# Nanobody swaps against an Alcaligenaceae transcriptional regulator

The nanobody covers a surface of this Alcaligenaceae transcriptional regulator made of a glycine-containing loop and neighbouring helices, where small nonpolar side chains lie beside tyrosines and charged groups. All structures and changes in binding described here are computed, not measured.

Target sequence: MEKLKLEALAAYVKAKRGRLTDLAKGLGVSDSYLSQMISGERPMDPTYCVAIEKLTKGKVPRASCRPLDGHVIWSKPVRAPRASMTSEASA

Starting nanobody: EVQLVESGGGLVQPGGSLRLSCTTSTSISRFHNMGWYRQAPGKQRELVASIFKAGVIVYADSMKGRFTISRDNARNTVFLEMNNLTTEDTAVYYCNAKRLGPSDRELSYWGQGTQVTVSS

Computed backbone of the complex, before any changes:
């Protein structure tokens, strides 16, 4: 099976010292565990992808953490409420 | 061995509310992630809500802001408050807890589930 590096997340953690450790702490996993997911050695569960998007304030989109099937997982059409509502939109 | 016990399920009318509880046999601080999943007949188990140890919360998009996950570390309990229930919410709800074991193997523990039925 081909291992697929998560390029967006890799770029994010490389851009500033300490980002890998901060994200790992936010997820409650080791730096090594997170590094394995970035390198493609370990698959990233969709729940982690959403958490990473939140922790990076949107800089790392959840679908970028699952490049092969994120489009299926999060392809559900957004049923936007009528204009008067402020409810959370689907991601 | 880790045990997860769900409670709070039952029969409720559409528009009603339920609060599910999941109590663990060990400190919940040992888990990096706990959450709620559900499975309706003939469907795959799906995420409802999840909470990471540091407090990050993830909800499935289909919950539309109607559900709230929370935890009480002192009581080793995770809650799911479900509001404005519809018949589409009918399912068995499962508590899940995840921790890292030896060699960073992710270990996953499941409760036996609690039935939620939304019916007129």
């Amino acid at each position: 099976m081909e291992k697929l590096k998560l390029e967006a997340l890799a770029a994010y953690v490389k851009a500033k010292r300490g980002r890998l450790t901060d994200l790992a702490k936010g997820l409650g996993v080791s730096d090594s565990y997170l590094s394995q997911m970035i390198s493609g050695e370990r698959p990233m569960d969709p729940t982690y992808c959403v958490a990473i998007e939140k922790l990076t304030k949107g800089k790392v989109p959840r679908a970028s953490c699952r490049p092969l099937d994120g489009h299926v997982i999060w392809s559900k059409p957004v049923r936007a409420p009528r204009a008067s509502m402020t409810s959370e939109a689907s991601a | 061995e880790v045990q997860l016990v769900e409670s709070g399920g039952g029969l409720v009318q559409p528009g009603g509310s339920l609060r599910l509880s999941c109590t663990t046999s060990t400190s919940i601080s040992r888990f990096h992630n706990m959450g709620w999943y559900r499975q309706a007949p003939g469907k795959q188990r799906e995420l409802v809500a999840s909470i990471f140890k540091a407090g990050v919360i993830v909800y499935a998009d289909s919950m539309k802001g109607r559900f709230t996950i929370s935890r009480d570390n002192a009581r080793n309990t995770v809650f799911l408050e479900m509001n404005n229930l519809t018949t589409e919410d009918t399912a068995v709800y499962y508590c899940n807890a995840k921790r890292l074991g030896p060699s960073d193997r992710e270990l996953s523990y499941w409760g036996q589930g609690t039935q939620v039925t939304v019916s007129s």

Numbering runs sequentially along each chain, not by an antibody scheme. Each mutant is compared with the parent, the best design so far. Swapped residues always belong to the binder.

## Phe52 to Ser, Glu106 to Met

Phe52 in CDR2 lies against target Leu27, Thr47, Tyr48 and Ala51, while Glu106 in CDR3 hydrogen-bonds to target Tyr33 and Tyr48. What follows when both are replaced?

Result: The modelled interface deteriorates sharply, and the binder has no reliable placement. Losing the ring, the carboxylate or both could be responsible.

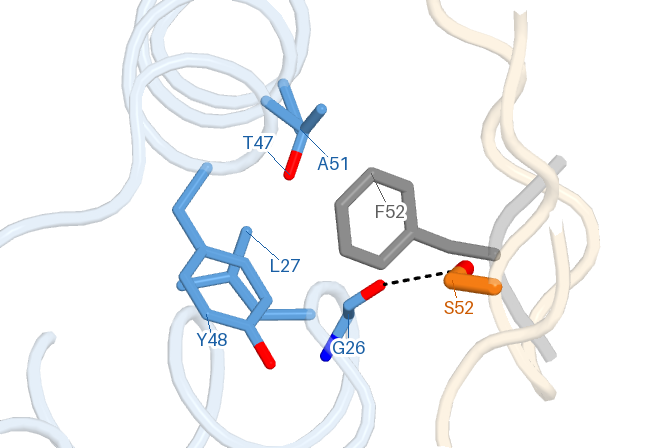
Phe52 to Ser beside target Leu27, Thr47, Tyr48 and Ala51, with the old side chain gray, the new one orange and target residues blue. Each close-up shows one of several predicted models, with close polar atoms joined by dashes; a bond that most other predictions lack is treated as absent in the text.

## Val58 to Asn, Asp104 to Trp

Val58 in CDR2 touches target Thr47, Val50 and Ala51. Asp104 in CDR3 hydrogen-bonds to target Ser30, rests on Tyr33 and makes a backbone hydrogen bond with Arg42. How do an amide and an indole fare?

Result: A large deterioration leaves the model without a trustworthy pose. Asparagine may suit the nonpolar patch poorly, or tryptophan may crowd a polar site.

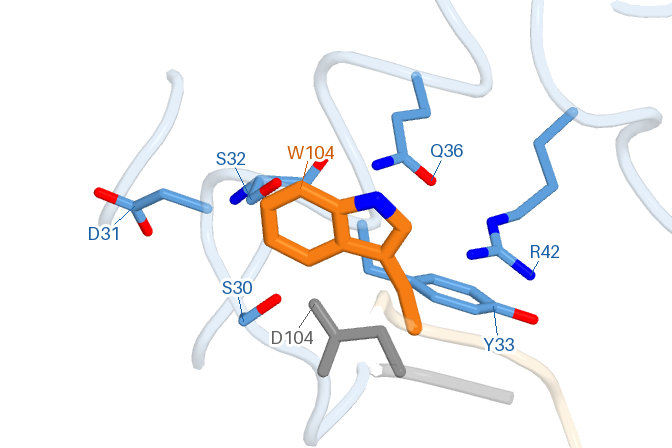
Asp104 to Trp near target Ser30, Tyr33 and Arg42, with the mutant laid onto the parent's pose.

## Asp104 to Arg

What if the aspartate facing target Ser30, Tyr33 and Arg42 becomes long and positive?

Result: The modelled interface deteriorates. Arg104 keeps the backbone bond with target Arg42 and bonds to Ser32, but loses Ser30 and Tyr33. A short acid probably fits better among hydroxyls and beside an arginine.

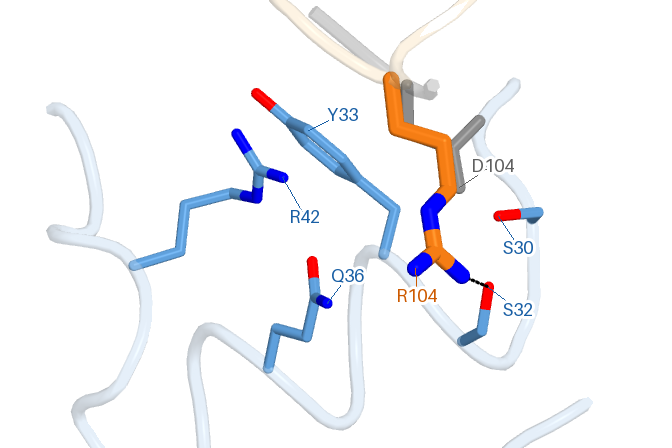
Asp104 to Arg among target Ser30, Ser32, Tyr33 and Arg42.

## Leu100 to Pro, Asp104 to Ser

Leu100 in CDR3 covers target Val29 and Tyr33, near Asp104's bond to target Ser30. What do smaller residues do here?

Result: The predicted interface worsens. Pro100 retains only target Tyr33, and Ser104 merely grazes Glu41 and Arg42. Target Thr47 trades binder Val58 for binder Leu47. Either swap's lost contacts could explain the decline.

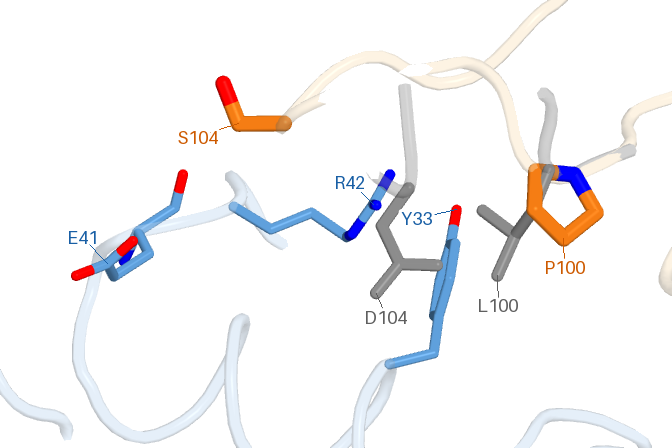
Leu100 to Pro and Asp104 to Ser near target Tyr33, Glu41 and Arg42, with the old binder laid onto the new pose.

## Val58 to Ile

Val58 sits against target Thr47, Val50 and Ala51. What does an extra carbon change?

Result: The modelled interface deteriorates. Ile58 keeps target Val50 and Ala51 but exchanges Thr47 for Lys54, so the larger side chain may sit differently in this parent.

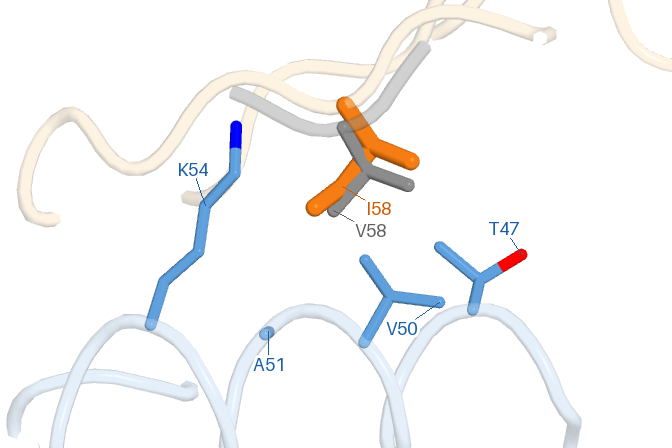
Val58 to Ile beside target Thr47, Val50, Ala51 and Lys54.

## His32 to Asn, Asn33 to Ala

In CDR1, His32 touches target Gly28 and Val29 and hydrogen-bonds to Tyr48; binder Asn33 only brushes target Thr47. How does trimming both play out?

Result: The pair weakens the modelled interface. Asn32 keeps target Gly28 and Tyr48 and bonds to the Leu27 backbone, but loses Val29. Ala33 has no lasting contact. These changes offer no clear explanation.

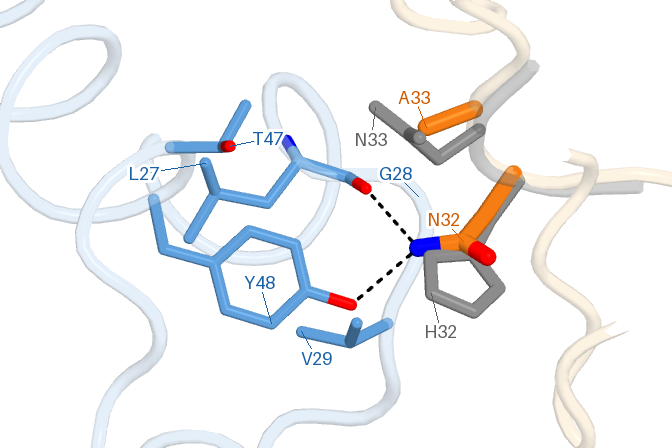
His32 to Asn and Asn33 to Ala near target Leu27, Gly28, Val29, Thr47 and Tyr48.

## Ser50 to Ala, Val58 to Ala, Ser103 to Phe, Glu106 to Asp

Binder Ser50 and Ser103 skim target Thr47 and Arg42, respectively. Val58 meets target Thr47, Val50 and Ala51, and Glu106 bonds to the target tyrosines. What is the combined effect?

Result: The modelled interface deteriorates severely, with no dependable pose. Shortening Val58 or Glu106 could put their partners out of reach, but no swap is isolated.

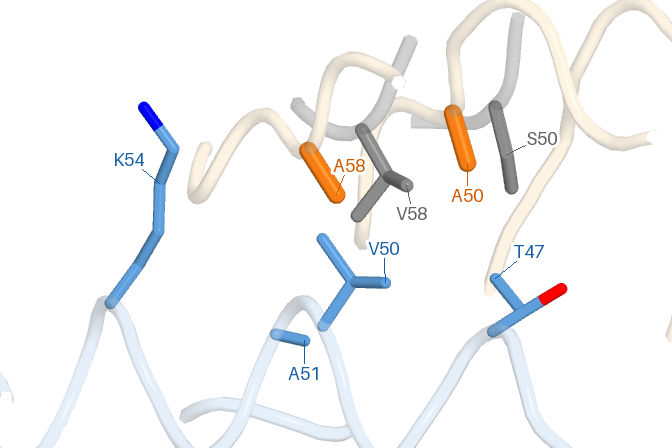
Val58 to Ala and Ser50 to Ala near target Thr47, Val50 and Ala51.

## Val56 to Leu

Val56 in CDR2 contacts target Ala51 and Leu55. How does a longer hydrophobic side chain do?

Result: The modelled interface deteriorates. Leu56 adds target Lys54, but the binder shifts and Val58 leaves target Thr47. In this parent, the extra reach seems to cost fit elsewhere.

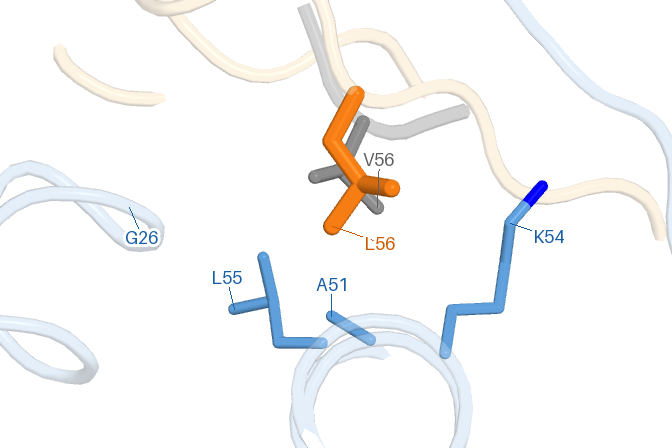
Val56 to Leu beside target Ala51, Lys54 and Leu55.

## Phe52 to Leu

Phe52 spans target Leu27, Thr47, Tyr48 and Ala51. What happens with an aliphatic replacement?

Result: This swap alone causes a steep deterioration, and the model cannot place the binder with confidence. Hydrophobicity is apparently insufficient; the broad, flat ring probably matters.

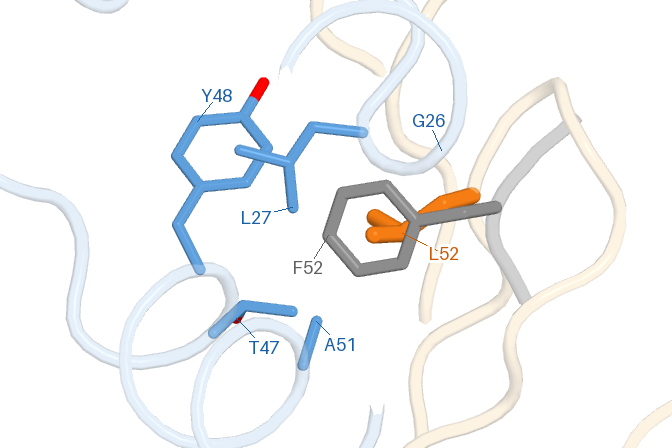
Phe52 to Leu near target Leu27, Thr47, Tyr48 and Ala51.

## Leu100 to Trp

Leu100 rests on target Val29 and Tyr33. What does a large aromatic bring?

Result: The predicted interface loses ground. Trp100 keeps those partners and bonds to the target Gly28 backbone, but the pose moves. His32 loses target Val29, and Asp104 loses target Tyr33 and its backbone bond with Arg42. The bulk likely displaces its neighbours.

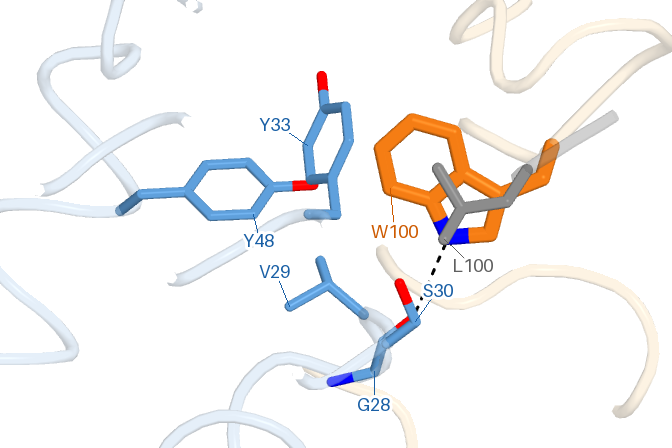
Leu100 to Trp beside target Gly28, Val29 and Tyr33.

## Val56 to Thr

Val56 touches target Ala51 and Leu55. Does exchanging a methyl for a hydroxyl matter?

Result: The modelled interface deteriorates. Thr56 holds target Ala51 but loses Leu55, suggesting that this spot prefers a nonpolar partner.

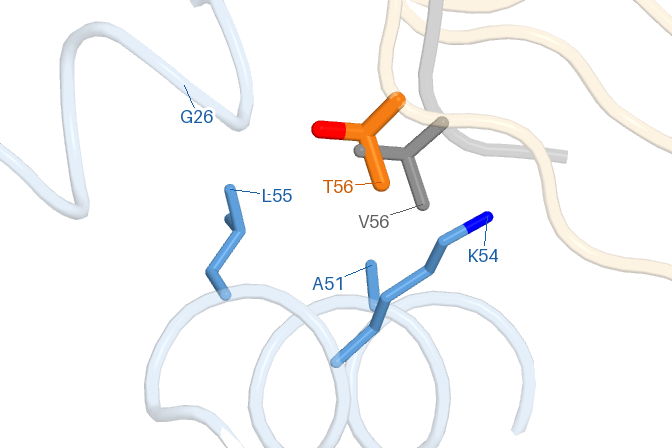
Val56 to Thr near target Ala51 and Leu55.

## His32 to Asn, Lys53 to Arg, Val56 to Leu, Leu100 to Val

His32 meets target Gly28, Val29 and Tyr48, while Lys53 in CDR2 has no stable partner. Val56 touches target Ala51 and Leu55, and Leu100 covers target Val29 and Tyr33. How do these swaps act together?

Result: The modelled interface improves, and this mutant becomes the parent. Asn32 keeps target Gly28 and Tyr48, Arg53 bonds to the Gly28 backbone, Leu56 adds Lys54, and Val100 retains Val29 and Tyr33.

Binder Tyr37 and Asp104 gain hydrogen bonds to target Thr47 and Ser32, respectively, while binder Ala54 leaves target Gly26 and Val58 leaves Thr47. The new polar contacts may help, but no single swap earns the credit. Leu56, unfavorable alone, evidently depends on its surroundings.

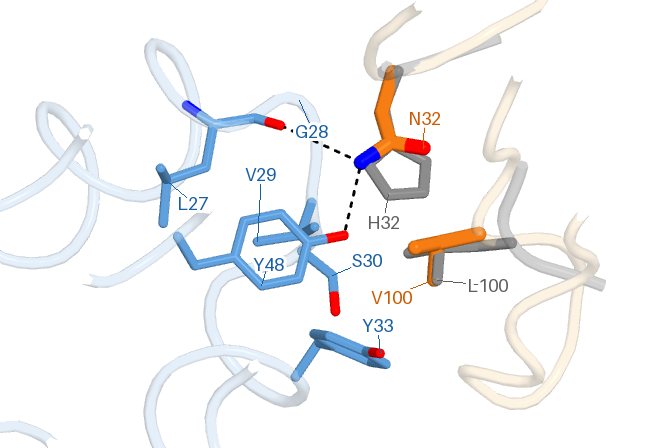
His32 to Asn and Leu100 to Val near target Gly28, Val29, Tyr33 and Tyr48.

## Gly101 to Thr, Ser108 to Asn

Neither CDR3 residue contacts the target consistently. What comes of swapping them?

Result: The modelled interface improves, and both swaps are kept. Neither new residue has a lasting target partner, so contacts do not explain the gain. Replacing glycine might stiffen the loop.

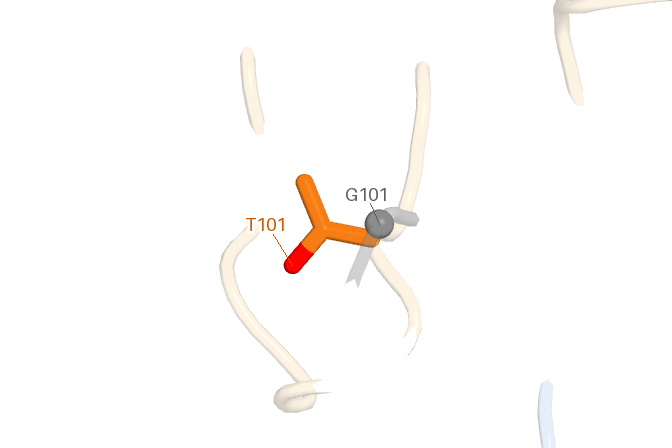
Gly101 to Thr, with no target residue close enough to be drawn.

## Asn33 to Ala

Binder Asn33 now lightly touches target Tyr48. What does removing its amide do?

Result: An improvement in the modelled interface brings Ala33 into the parent. It makes no steady contact, so the reason is unclear. Ala33 with Asn32 fared worse in the starting design, implying that context matters.

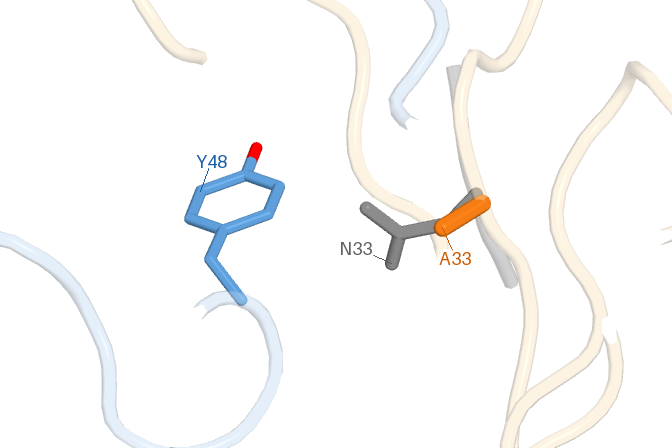
Asn33 to Ala near target Tyr48.

## Leu56 to Ile, Ile57 to Leu

Leu56 lies on target Ala51, Lys54 and Leu55, and Ile57 forms a backbone hydrogen bond with that lysine. What if these isomers trade places?

Result: The modelled interface deteriorates. Those contacts survive, and Ile56 and binder Ala54 reach target Gly26. However, binder Tyr37 and Arg53 lose their bonds to target Thr47 and Gly28, perhaps because altered branching nudges CDR2.

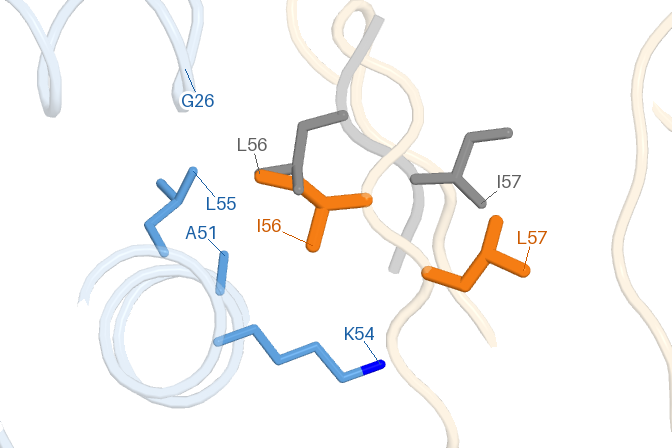
Leu56 to Ile and Ile57 to Leu beside target Gly26, Ala51, Lys54 and Leu55.

## Ser50 to Lys, Phe52 to Leu, Ile57 to Glu, Tyr59 to His

Binder Ser50 and Tyr59 graze target Thr47 and Val50, respectively. Phe52 covers target Leu27, Thr47, Tyr48 and Ala51, and Ile57 has its backbone bond with target Lys54. How does this rebuilt CDR2 fare?

Result: The modelled interface deteriorates greatly. Lys50 meets target Thr47, Glu57 preserves the backbone bond, and His59 has no steady partner. Leu52 keeps only target Leu27 and Tyr48, while Asn32 loses its bonds to those residues. Leu52 is a likely contributor, given its earlier effect alone.

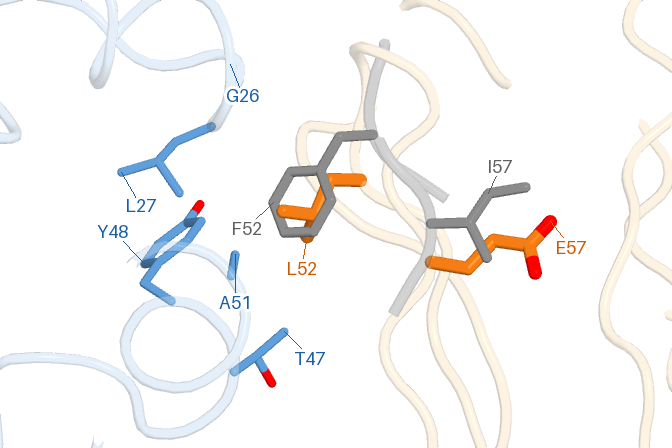
Phe52 to Leu and Ile57 to Glu with target Leu27, Thr47, Tyr48 and Ala51.

## Leu56 to Asn

Leu56 contacts target Ala51, Lys54 and Leu55. How does a similarly sized amide compare?

Result: The predicted interface becomes far worse. Asn56 bonds to the target Gly26 backbone and keeps Leu55, but loses Ala51 and Lys54. The binder shifts, and Asp104 loses a bond to target Gln36. As with threonine, polarity seems a poor substitute for nonpolar packing.

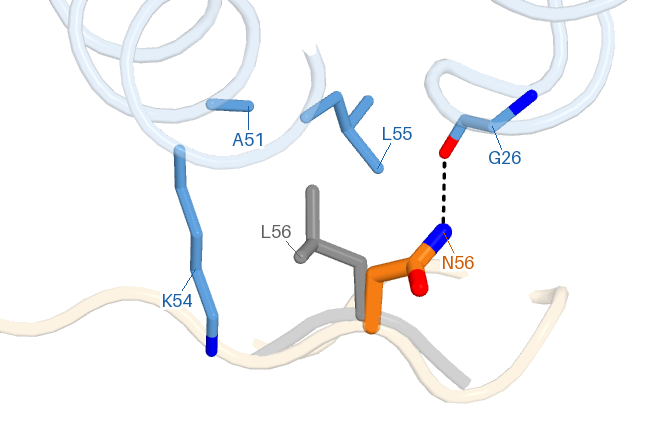
Leu56 to Asn near target Gly26, Ala51, Lys54 and Leu55.

## Val58 to Ile

Val58 now touches target Val50 and Ala51. What does isoleucine do in this parent?

Result: The modelled interface is essentially unchanged, and the parent stays. Ile58 and binder Lys98 pick up target Thr47 as binder Leu47 releases it. The changes may cancel out.

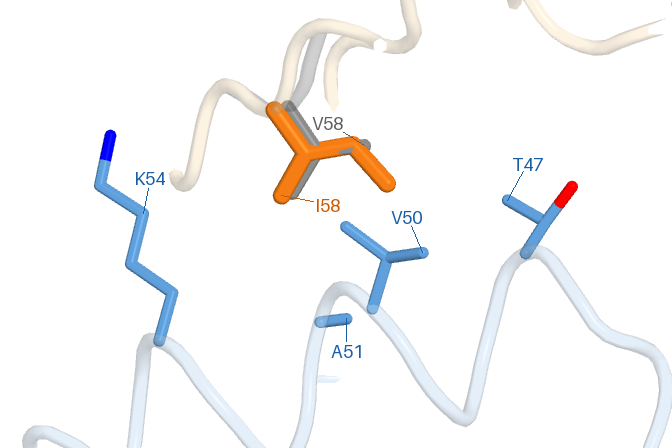
Val58 to Ile beside target Thr47, Val50 and Ala51.

## The final design

The best design carries His32 to Asn, Asn33 to Ala, Lys53 to Arg, Val56 to Leu, Leu100 to Val, Gly101 to Thr and Ser108 to Asn. Its interface is confidently predicted and far better than the starting one.

Final nanobody: EVQLVESGGGLVQPGGSLRLSCTTSTSISRFNAMGWYRQAPGKQRELVASIFRAGLIVYADSMKGRFTISRDNARNTVFLEMNNLTTEDTAVYYCNAKRVTPSDRELNYWGQGTQVTVSS

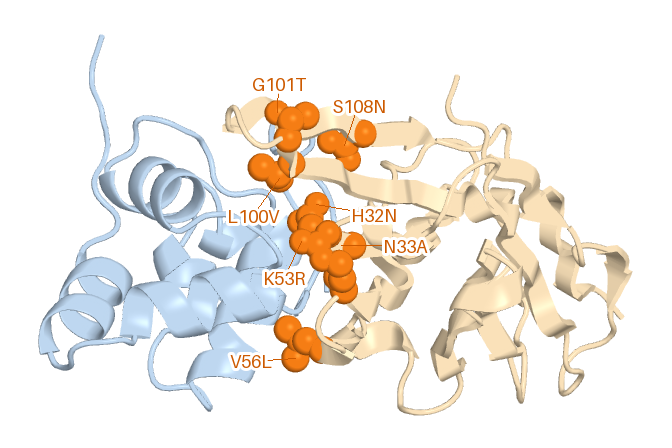
The whole final complex, with the target pale blue, the binder pale orange and side chains that differ from the start as orange spheres.

## What this target wants

The predictions favor a nonpolar CDR2 face: an aromatic Phe52 over target Leu27, Thr47, Tyr48 and Ala51, an aliphatic residue at 56 against target Ala51 and Leu55, and a compact Val58 on target Val50 and Ala51. In CDR3 they favor a modest hydrophobe at 100 over target Val29 and Tyr33, and a short acid at 104 bonding to target Ser30, Ser32 and Gln36. Glu106, never swapped alone, bonds to target Tyr33 and Tyr48.

Around these, binder Asn32 and Arg53 bond to the target backbone at Leu27 and Gly28, binder Tyr37 to target Thr47, and the Ile57 backbone to target Lys54. Binder Asp61 and Lys98 form salt bridges with target Arg62 and Asp45, respectively.

The predictions disfavor removing the ring at binder position 52, polar residues at 56, tryptophan at 100 and arginine at 104, even where a swap adds a hydrogen bond of its own.